# Fitting a minibinder to a NUDIX domain protein from Amycolatopsis

The surface this 63-residue minibinder covers, on a NUDIX domain-containing protein from Amycolatopsis, is a patchwork of loops and strands bearing aromatic, acidic and basic side chains. All structures and binding outcomes here come from computer modelling, not measurement.

Target sequence: MPDEWFVAADGRRRWGRYGAAGILAATRPPRRVLLVRRAGWVHGGRGQWSIPGGALLAGETAIEAAAREFAEEMGSLPAWHPLDRYVDDVVPGEWSYTTILAECADQPDYSATLSDEHDEHVWAPVDEARRMDLFAPFARVLPRLLATLDVRSGR

Starting binder: MKKELTEEQQAAQLRFIVNELERFLKRGGNSLAALRKTIAMIRRKVGRYFDPDYTAEEDDQWP

Computed backbone of the complex, before any changes:
Amino acid sequence: MPDEWFVAADGRRRWGRYGAAGILAATRPPRRVLLVRRAGWVHGGRGQWSIPGGALLAGETAIEAAAREFAEEMGSLPAWHPLDRYVDDVVPGEWSYTTILAECADQPDYSATLSDEHDEHVWAPVDEARRMDLFAPFARVLPRLLATLDVRSGR
Amino acid sequence: MKKELTEEQQAAQLRFIVNELERFLKRGGNSLAALRKTIAMIRRKVGRYFDPDYTAEEDDQWP
């Protein structure tokens, strides 16, 4: 089954019938989060910061898709473990974006392996991440994601 | 509207397209269905340059 555009109930077309997923990778406290800047030639959110991710294939779980997309876009999957997840139920019952919150032991440098879909990456302190030029859907969910990371810091 | 790409951005876009076709070939891709899927993924990524149905509303959707 090909991944294709479909028209959701909100009248907007969406890529990937099974939803999409990505990873917000964070260091141990004090938290830094991995952000990538979308290239100037991509579909949407050009030049804005977001996380690596993409559409689910048939039969994939969200974490499988997020890990696969991360490896493709960054070049490798770091040593990490999941802390939690957040589901942005964009079209209820029909299309969602799942963000996997992951803790990493280190901060790999992806400069040599970053896919051309992105033109920069950064491990940003969470306070700085809030102030960056964020891709709109990511900006909308980021406060919830950071609150979850804060809870998982042992509070 | 649409902003023109710099030469550097055009090169990056072309590298992406070539790399996706190479990945298709590496996976032993030789079926028409697999090729159609690869082209659809490429068109989705380059969006507004090759997609007649592209709208500005899509700029703020999850990719």
């Amino acid at each position: 089954m090909p991944d294709e555009w479909f028209v959701a109930a909100d009248g907007r077309r969406r890529w990937g019938r099974y939803g999409a997923a990505g990873i917000l990778a964070a260091t141990r406290p004090p938290r830094r989060v991995l952000l990538v800047r979308r290239a100037g030639w991509v579909h949407g959110g050009r030049g804005q910061w977001s996380i690596p991710g993409g559409a689910l294939l048939a039969g994939e779980t969200a974490i499988e898709a997020a890990a696969r997309e991360f490896a493709e876009e960054m070049g490798s999957l770091p040593a990490w473990h999941p802390l939690d997840r957040y589901v942005d139920d964009v079209v209820p019952g029909e299309w969602s974006y799942t963000t996997i919150l992951a803790e990493c032991a280190d901060q790999p440098d992806y400069s040599a392996t970053l896919s051309d879909e992105h033109d920069e990456h950064v491990w940003a302190p969470v306070d700085e991440a809030r102030r960056m030029d964020l891709f709109a859907p990511f900006a909308r969910v980021l406060p919830r994601l950071l609150a979850t990371l804060d809870v998982r810091s042992g509070r | 509207m649409k902003k023109e790409l710099t030469e550097e951005q055009q090169a990056a876009q072309l590298r992406f397209i070539v790399n996706e076709l190479e990945r298709f070939l590496k996976r032993g891709g030789n079926s028409l269905a697999a090729l159609r899927k690869t082209i659809a993924m490429i068109r989705r990524k380059v969006g507004r340059y090759f997609d007649p149905d592209y709208t500005a509303e899509e700029d703020d959707q999850w990719p």

The binder has two helices and a long C-terminal loop. Each trial edits the running best, initially this starting design. Target residues are labelled as such; all others are the binder's.

## Helix contacts around target Trp41 and Glu117

Trial 1 is Gln9Arg/Lys45Arg/Asp59Gly. Gln9 in helix 1 grazes target Gly40 and Trp41. Lys45 in helix 2 forms a salt bridge with target Glu117, and Asp59 in the loop forms one with target Arg46. Applied to this binder, the set is predicted to be highly detrimental to binding. No reliable pose emerges, so the contacts cannot identify the cause.

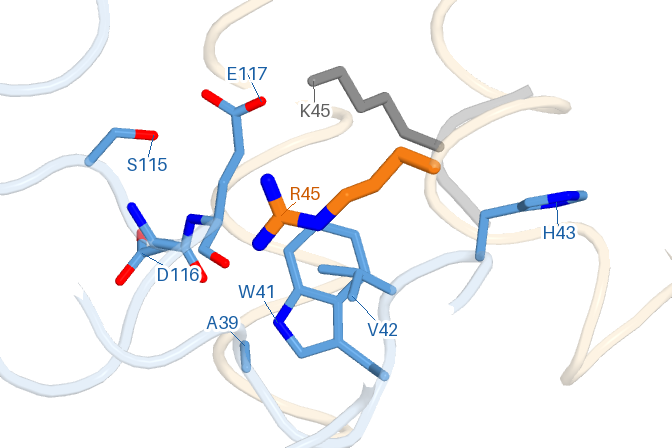
Lys45Arg, overlaid on the earlier pose near target His43 and Glu117, with the old side chain gray, the new one orange and target residues blue. Here and below, any dashes link polar atoms that lie close in one sampled model; a bond that most other predictions lack is treated as absent in the text.

Trial 2 is Leu5Ile/Gln13Leu/Glu57Gln. Leu5, ahead of helix 1, and Gln13, within it, lie against target Trp41, while Glu57 brushes target Arg12. Given these edits, the model expects essentially unaltered binding, and they are not kept. The binder shifts: Ile5 loses steady contact, Leu13 still meets the tryptophan and Gln57 stays peripheral. A new hydrogen bond from Asn19 to target Asp116 may offset the losses.

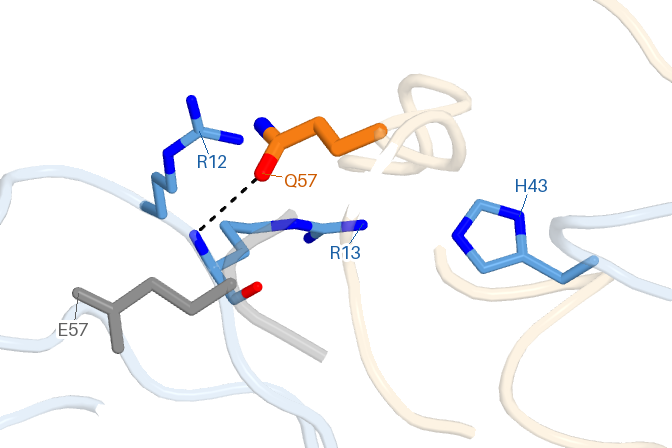
Glu57Gln near target Arg12, Arg13 and His43, with the old binder overlaid on the new pose.

Trial 3 is Phe16Lys, replacing a helix 1 ring that rests against target Trp41 and Glu117. With lysine in place, the target is predicted to be engaged far worse than by the running best. The model finds no dependable pose. Despite the nearby acids, this spot probably needs a broad nonpolar face more than a positive charge.

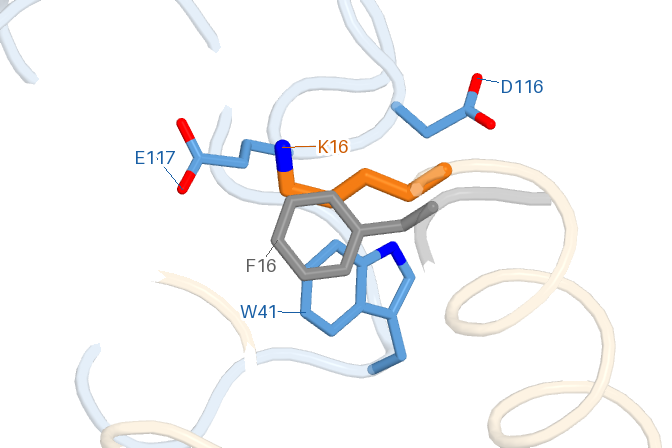
Phe16Lys beside target Trp41, Asp116 and Glu117.

Trial 4 is Met41His/Tyr49His/Gln61Leu. In helix 2, Met41 contacts target Trp15 and Tyr49 contacts target Trp41. Gln61 lies along target Arg12 and hydrogen-bonds to the backbone of target Arg13. The prediction is that these edits make the binder bind much better, and this becomes the running best.

In a shifted pose, His41 hydrogen-bonds to target Glu72. His49 keeps the tryptophan contact and adds hydrogen bonds to target Glu117 and the backbone of target His43, while Leu61 stays against target Arg12. Histidine offers both a flat ring and hydrogen bonding, which plausibly suits this aromatic and acidic surface, though no edit is isolated.

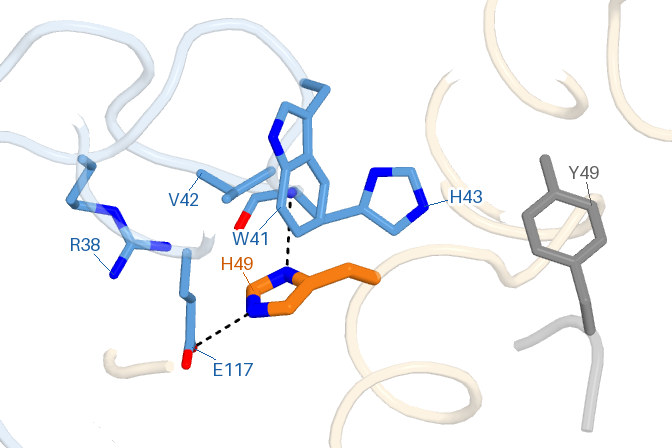
Tyr49His among target Trp41, Val42, His43 and Glu117, with the old binder overlaid on the new pose.

## The edge near target Thr113

Trial 5 is Arg27Leu in helix 1, where the arginine touches target Gly75 and hydrogen-bonds to its backbone. If this edit goes ahead, the running best is expected to be outperformed, so it is carried forward. Leu27 settles against target Thr113, and Lys26 gains a hydrogen bond to the backbone of target Ala112. A compact nonpolar side chain may fit this edge better than a long, charged one.

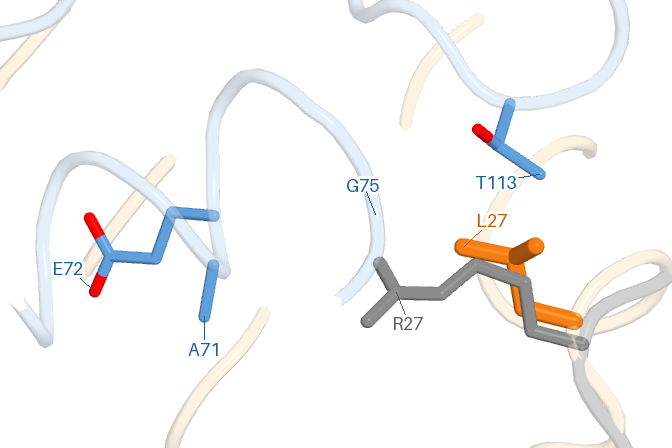
Arg27Leu near target Gly75 and Thr113.

## Helix 2 and the loop beside target Trp5 and His43

Trial 6 is Lys45Val/Arg48Val/Phe50Leu. Lys45 now pairs with target Glu69, Glu73 and Glu117. Arg48 lies against target Trp5 and Trp15 and bonds to the backbone of target His43, while Phe50 touches target Trp41. The combination is predicted to harm binding severely and is dropped. The binder moves, with Val45 against target Trp41, Val48 against target His43 and Leu50 lacking a stable partner. Leaving the glutamate cluster without its lysine is a likely cost, alongside the lost reach at 48 and 50.

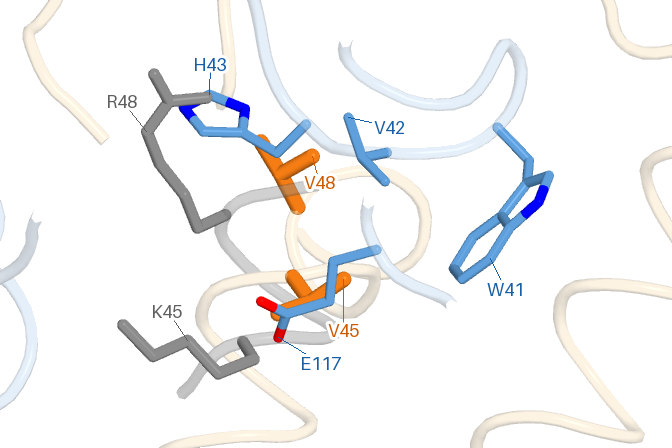
Lys45Val/Arg48Val near target Trp41, His43 and Glu117, with the old binder overlaid on the new pose.

Trial 7 is Tyr54Ala/Glu57Thr/Asp60Ser, all in the loop. Tyr54 touches target Trp5 and His43 and bonds to the backbone of target Gly44. The Glu57 backbone bonds to target Arg12, and Asp60 skims target Phe135 to Pro137. Given these edits, the model expects improved binding, and the variant becomes the running best.

Ala54 still meets target Trp5, the Thr57 backbone bonds to target His43 and Ser60 remains marginal. Thr55 gains contact with target Trp5, and Arg48 adds a hydrogen bond to target His43. Smaller side chains may together let the loop settle more snugly.

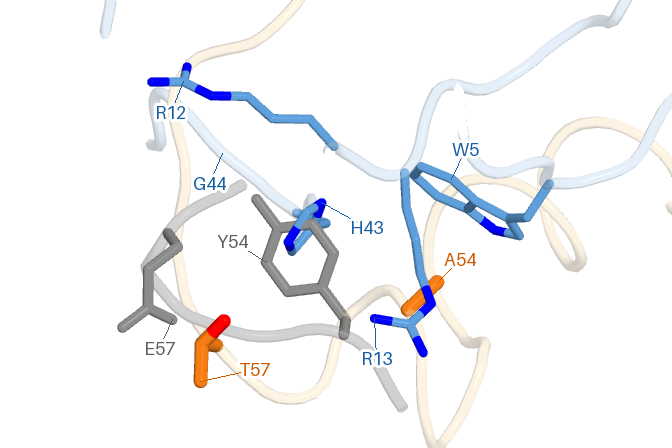
Tyr54Ala/Glu57Thr near target Trp5, Arg12 and His43.

Trial 8 is Ala54Pro/Glu58Val/Leu61Gly. Ala54 contacts target Trp5 and Leu61 target Arg12, while Glu58 pairs with target Arg46 and bonds to the backbone of target Gly44. With these edits in place, predicted engagement is far worse than for the running best. Pro54 loses steady contact, Gly61 leaves target Arg12, and Val58 touches target His43 but cannot form a salt bridge. The loop probably loses too much anchoring at once.

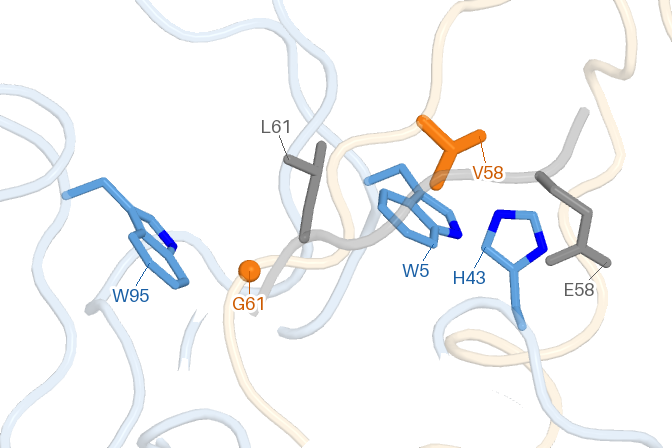
Glu58Val/Leu61Gly near target Trp5, His43 and Trp95, with the old binder overlaid on the new pose.

Trial 9 is Arg48Asp, removing the arginine that spans target Trp5, Trp15 and His43, close to target Arg38. The model's verdict is that the binder binds much worse. Asp48 finds no lasting contact and the pose shifts. An acid might seem a good match for the nearby target arginine, but aspartate is probably too short to replace the packing and hydrogen bonds.

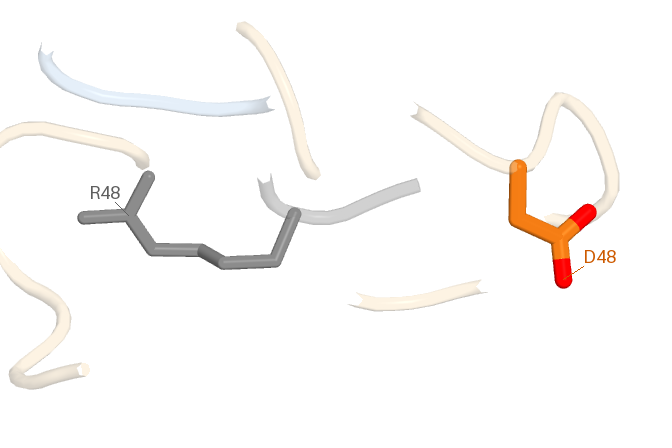
Arg48Asp, with the old binder overlaid on the new pose and no target residue near enough to draw.

Trial 10 is Lys26Arg/Arg44Asn/Glu58Arg. Lys26 now only grazes target Ala112. Arg44 in helix 2 touches target Asp3 and Leu57 and pairs with target Glu72, while Glu58 pairs with target Arg46. If these edits go ahead, the running best is expected to remain the better binder. Arg26 and Asn44 make only glancing contact, and Arg58 makes none consistently. The lost salt bridges are a plausible cause.

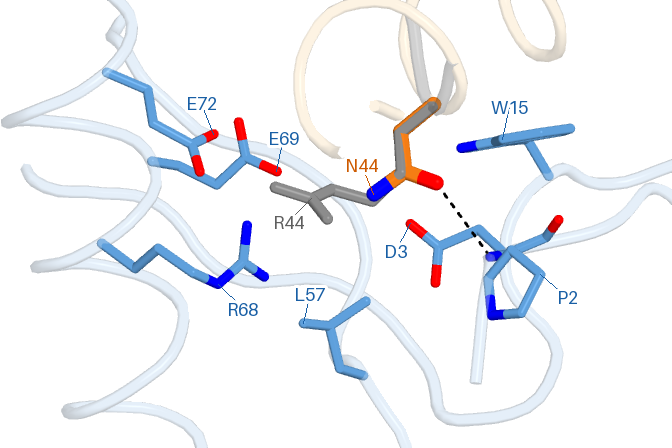
Arg44Asn near target Asp3, Leu57, Arg68 and Glu72.

Trial 11 is Arg48Lys, keeping the charge at the position that meets target Trp5, Trp15 and His43. Applied to this binder, it is predicted to be detrimental. Lys48 still touches target Trp15 and His43 and gains a salt bridge to target Glu117, but the hydrogen bonds to target His43 disappear. Charge alone seems insufficient: arginine's flat guanidinium group can both lie against rings and donate hydrogen bonds in several directions.

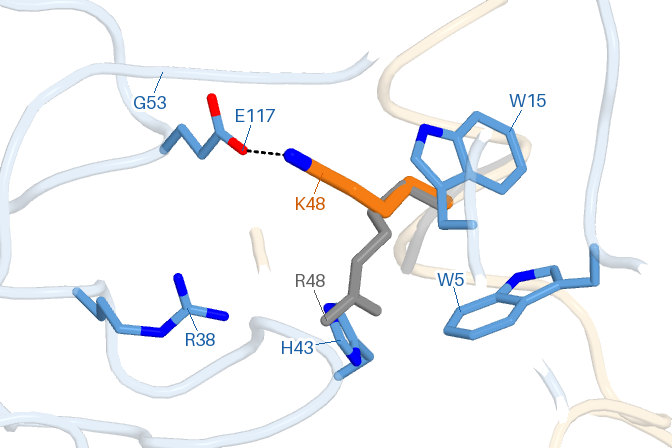
Arg48Lys among target Trp5, Trp15, His43 and Glu117.

## Across both helices and the loop

Trial 12 is Leu27Tyr/Asp59Pro/Leu61Tyr. The leucines contact target Thr113 and Arg12 respectively, and Asp59 skims target His43 to Gly45. Given these edits, the model expects diminished binding. Both tyrosines keep those partners, and Tyr27 adds a bond to the backbone of target Ala112. Pro59 stays marginal, while Pro63 loses target Gly54. These small changes do not clearly explain the decline.

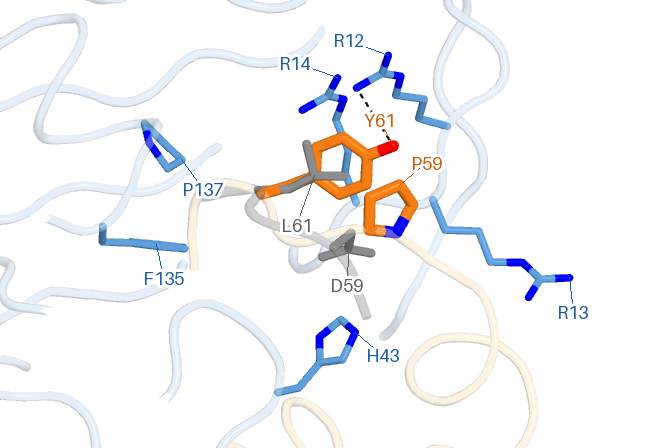
Leu61Tyr/Asp59Pro near target Arg12, His43 and Phe135.

Trial 13 is Glu20Asp/Lys45Arg/Asp59Phe. Glu20 in helix 1 hydrogen-bonds to target Ser115 and the backbone of target Asp116. Lys45 sits in the glutamate cluster, and Asp59 has little contact. With this set in place, the target is predicted to be engaged far worse than by the running best.

The shorter Asp20 hardly reaches target Ser115. Arg45 keeps the salt bridges and adds target Glu72, and Phe59 lies against target Trp5 and His43. Meanwhile Arg48 loses its hold on both, suggesting that the new ring competes with it.

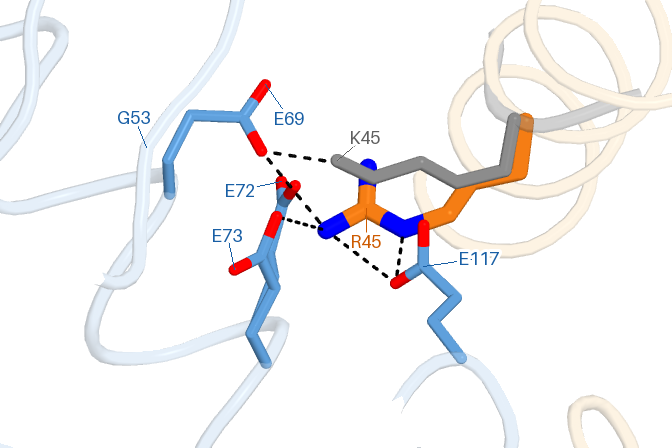
Lys45Arg among target Glu69, Glu72, Glu73 and Glu117.

Trial 14 is Asp51Ser, at a loop position resting against target Trp5. The prediction is that it makes the binder bind worse. Ser51 hydrogen-bonds to that tryptophan, but Thr55 loses target Trp5 and His43, and Lys45 no longer packs against target Glu73. The aspartate may help hold the loop's shape.

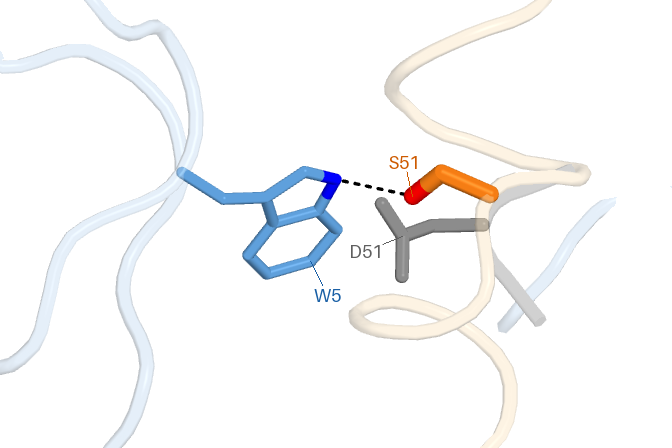
Asp51Ser beside target Trp5.

Trial 15 is Phe16Asn/Arg23Leu/Thr57Val. Phe16 contacts target Trp41 and Asp116. Arg23 in helix 1 bonds to the backbones of target Glu72 and Thr113, and the Thr57 backbone bonds to target His43. If these edits go ahead, the running best is expected to be by far the better binder. No trustworthy pose results. Losing Phe16 could be enough, as trial 3 suggests, though leucine also cannot reproduce Arg23's side-chain hydrogen bonding.

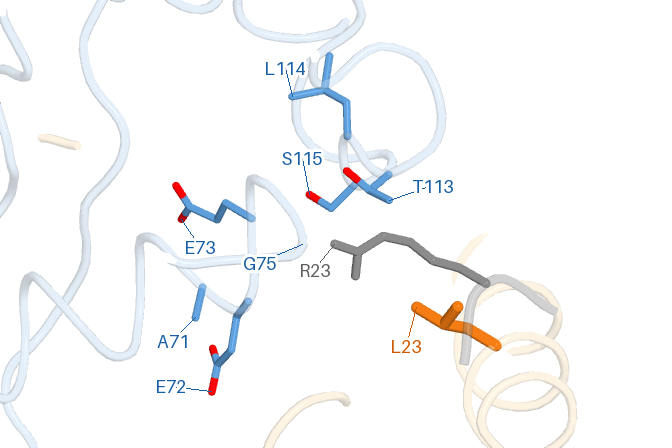
Arg23Leu near target Glu72, Thr113, Leu114 and Ser115.

Trial 16 is Arg48Pro, again replacing the contact with target Trp5, Trp15 and His43. Proline is predicted to be very damaging to binding. It touches only target His43, the pose shifts, and Phe16 and Asn19 let go of target Asp116. Besides lacking arginine's reach, proline may distort the end of helix 2.

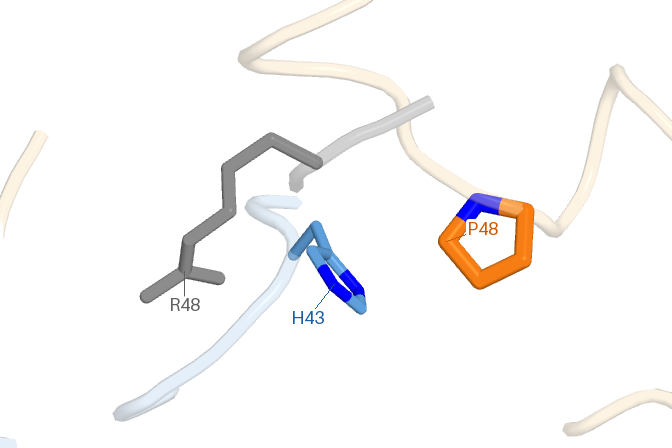
Arg48Pro beside target His43, with the old binder overlaid on the new pose.

Trial 17 is His41Asn/Phe50Met/Asp51Val. His41 hydrogen-bonds to target Glu72, Phe50 touches target Trp41 and Asp51 touches target Trp5. Given these edits, the model expects greatly diminished binding. Asn41 stays beside the glutamate without the hydrogen bond, Met50 leaves target Trp41 and Val51 moves to target His43. Helix 1 also loses contacts, so the cost may lie in the overall shift.

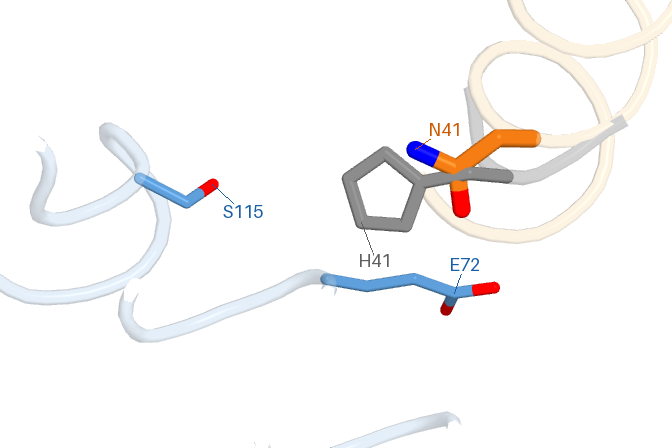
His41Asn near target Glu72 and Ser115.

## What this target wants from a binder

The overall best is the trial 7 design, which carries Arg27Leu, Met41His/Tyr49His/Gln61Leu and Tyr54Ala/Glu57Thr/Asp60Ser. It is predicted to bind far better than the start, with a confidently modelled interface.

Final binder: MKKELTEEQQAAQLRFIVNELERFLKLGGNSLAALRKTIAHIRRKVGRHFDPDATATEDSLWP

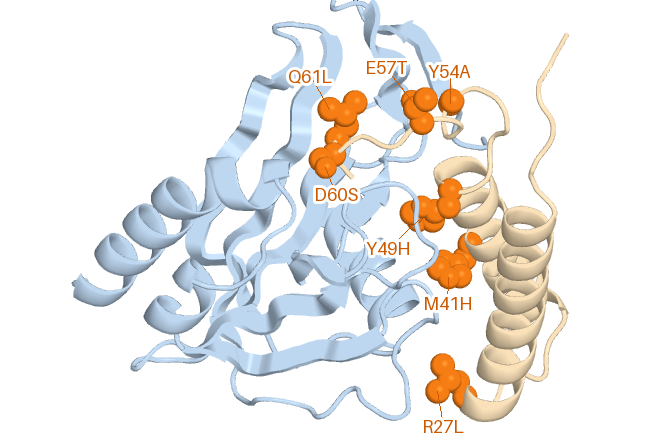
The whole final complex, with the target pale blue, the binder pale orange and side chains that differ from the start as orange spheres.

On helix 1, the predictions favor an aromatic Phe16 against target Trp41 and a compact, nonpolar Leu27 against target Thr113. Between them, Asn19, Glu20 and Arg23 supply hydrogen bonds along the target's Thr113 to Asp116 loop.

On helix 2, they favor His41, Arg44, Lys45 and His49 facing the target's glutamates, although that evidence comes from combined edits. Arg48 has the clearest support, since even lysine falls short there.

In the loop, they favor Phe50 against target Trp41, Asp51 beside target Trp5, small residues at 54, 57 and 60, and an acidic Glu58 opposite target Arg46. Trp62 and Pro63 sit against an aromatic patch around target Trp95, but no trial tests them.

The predictions argue against polar replacements for Phe16, shortening side chains that reach polar partners, and trading established contacts for a new salt bridge or hydrogen bond.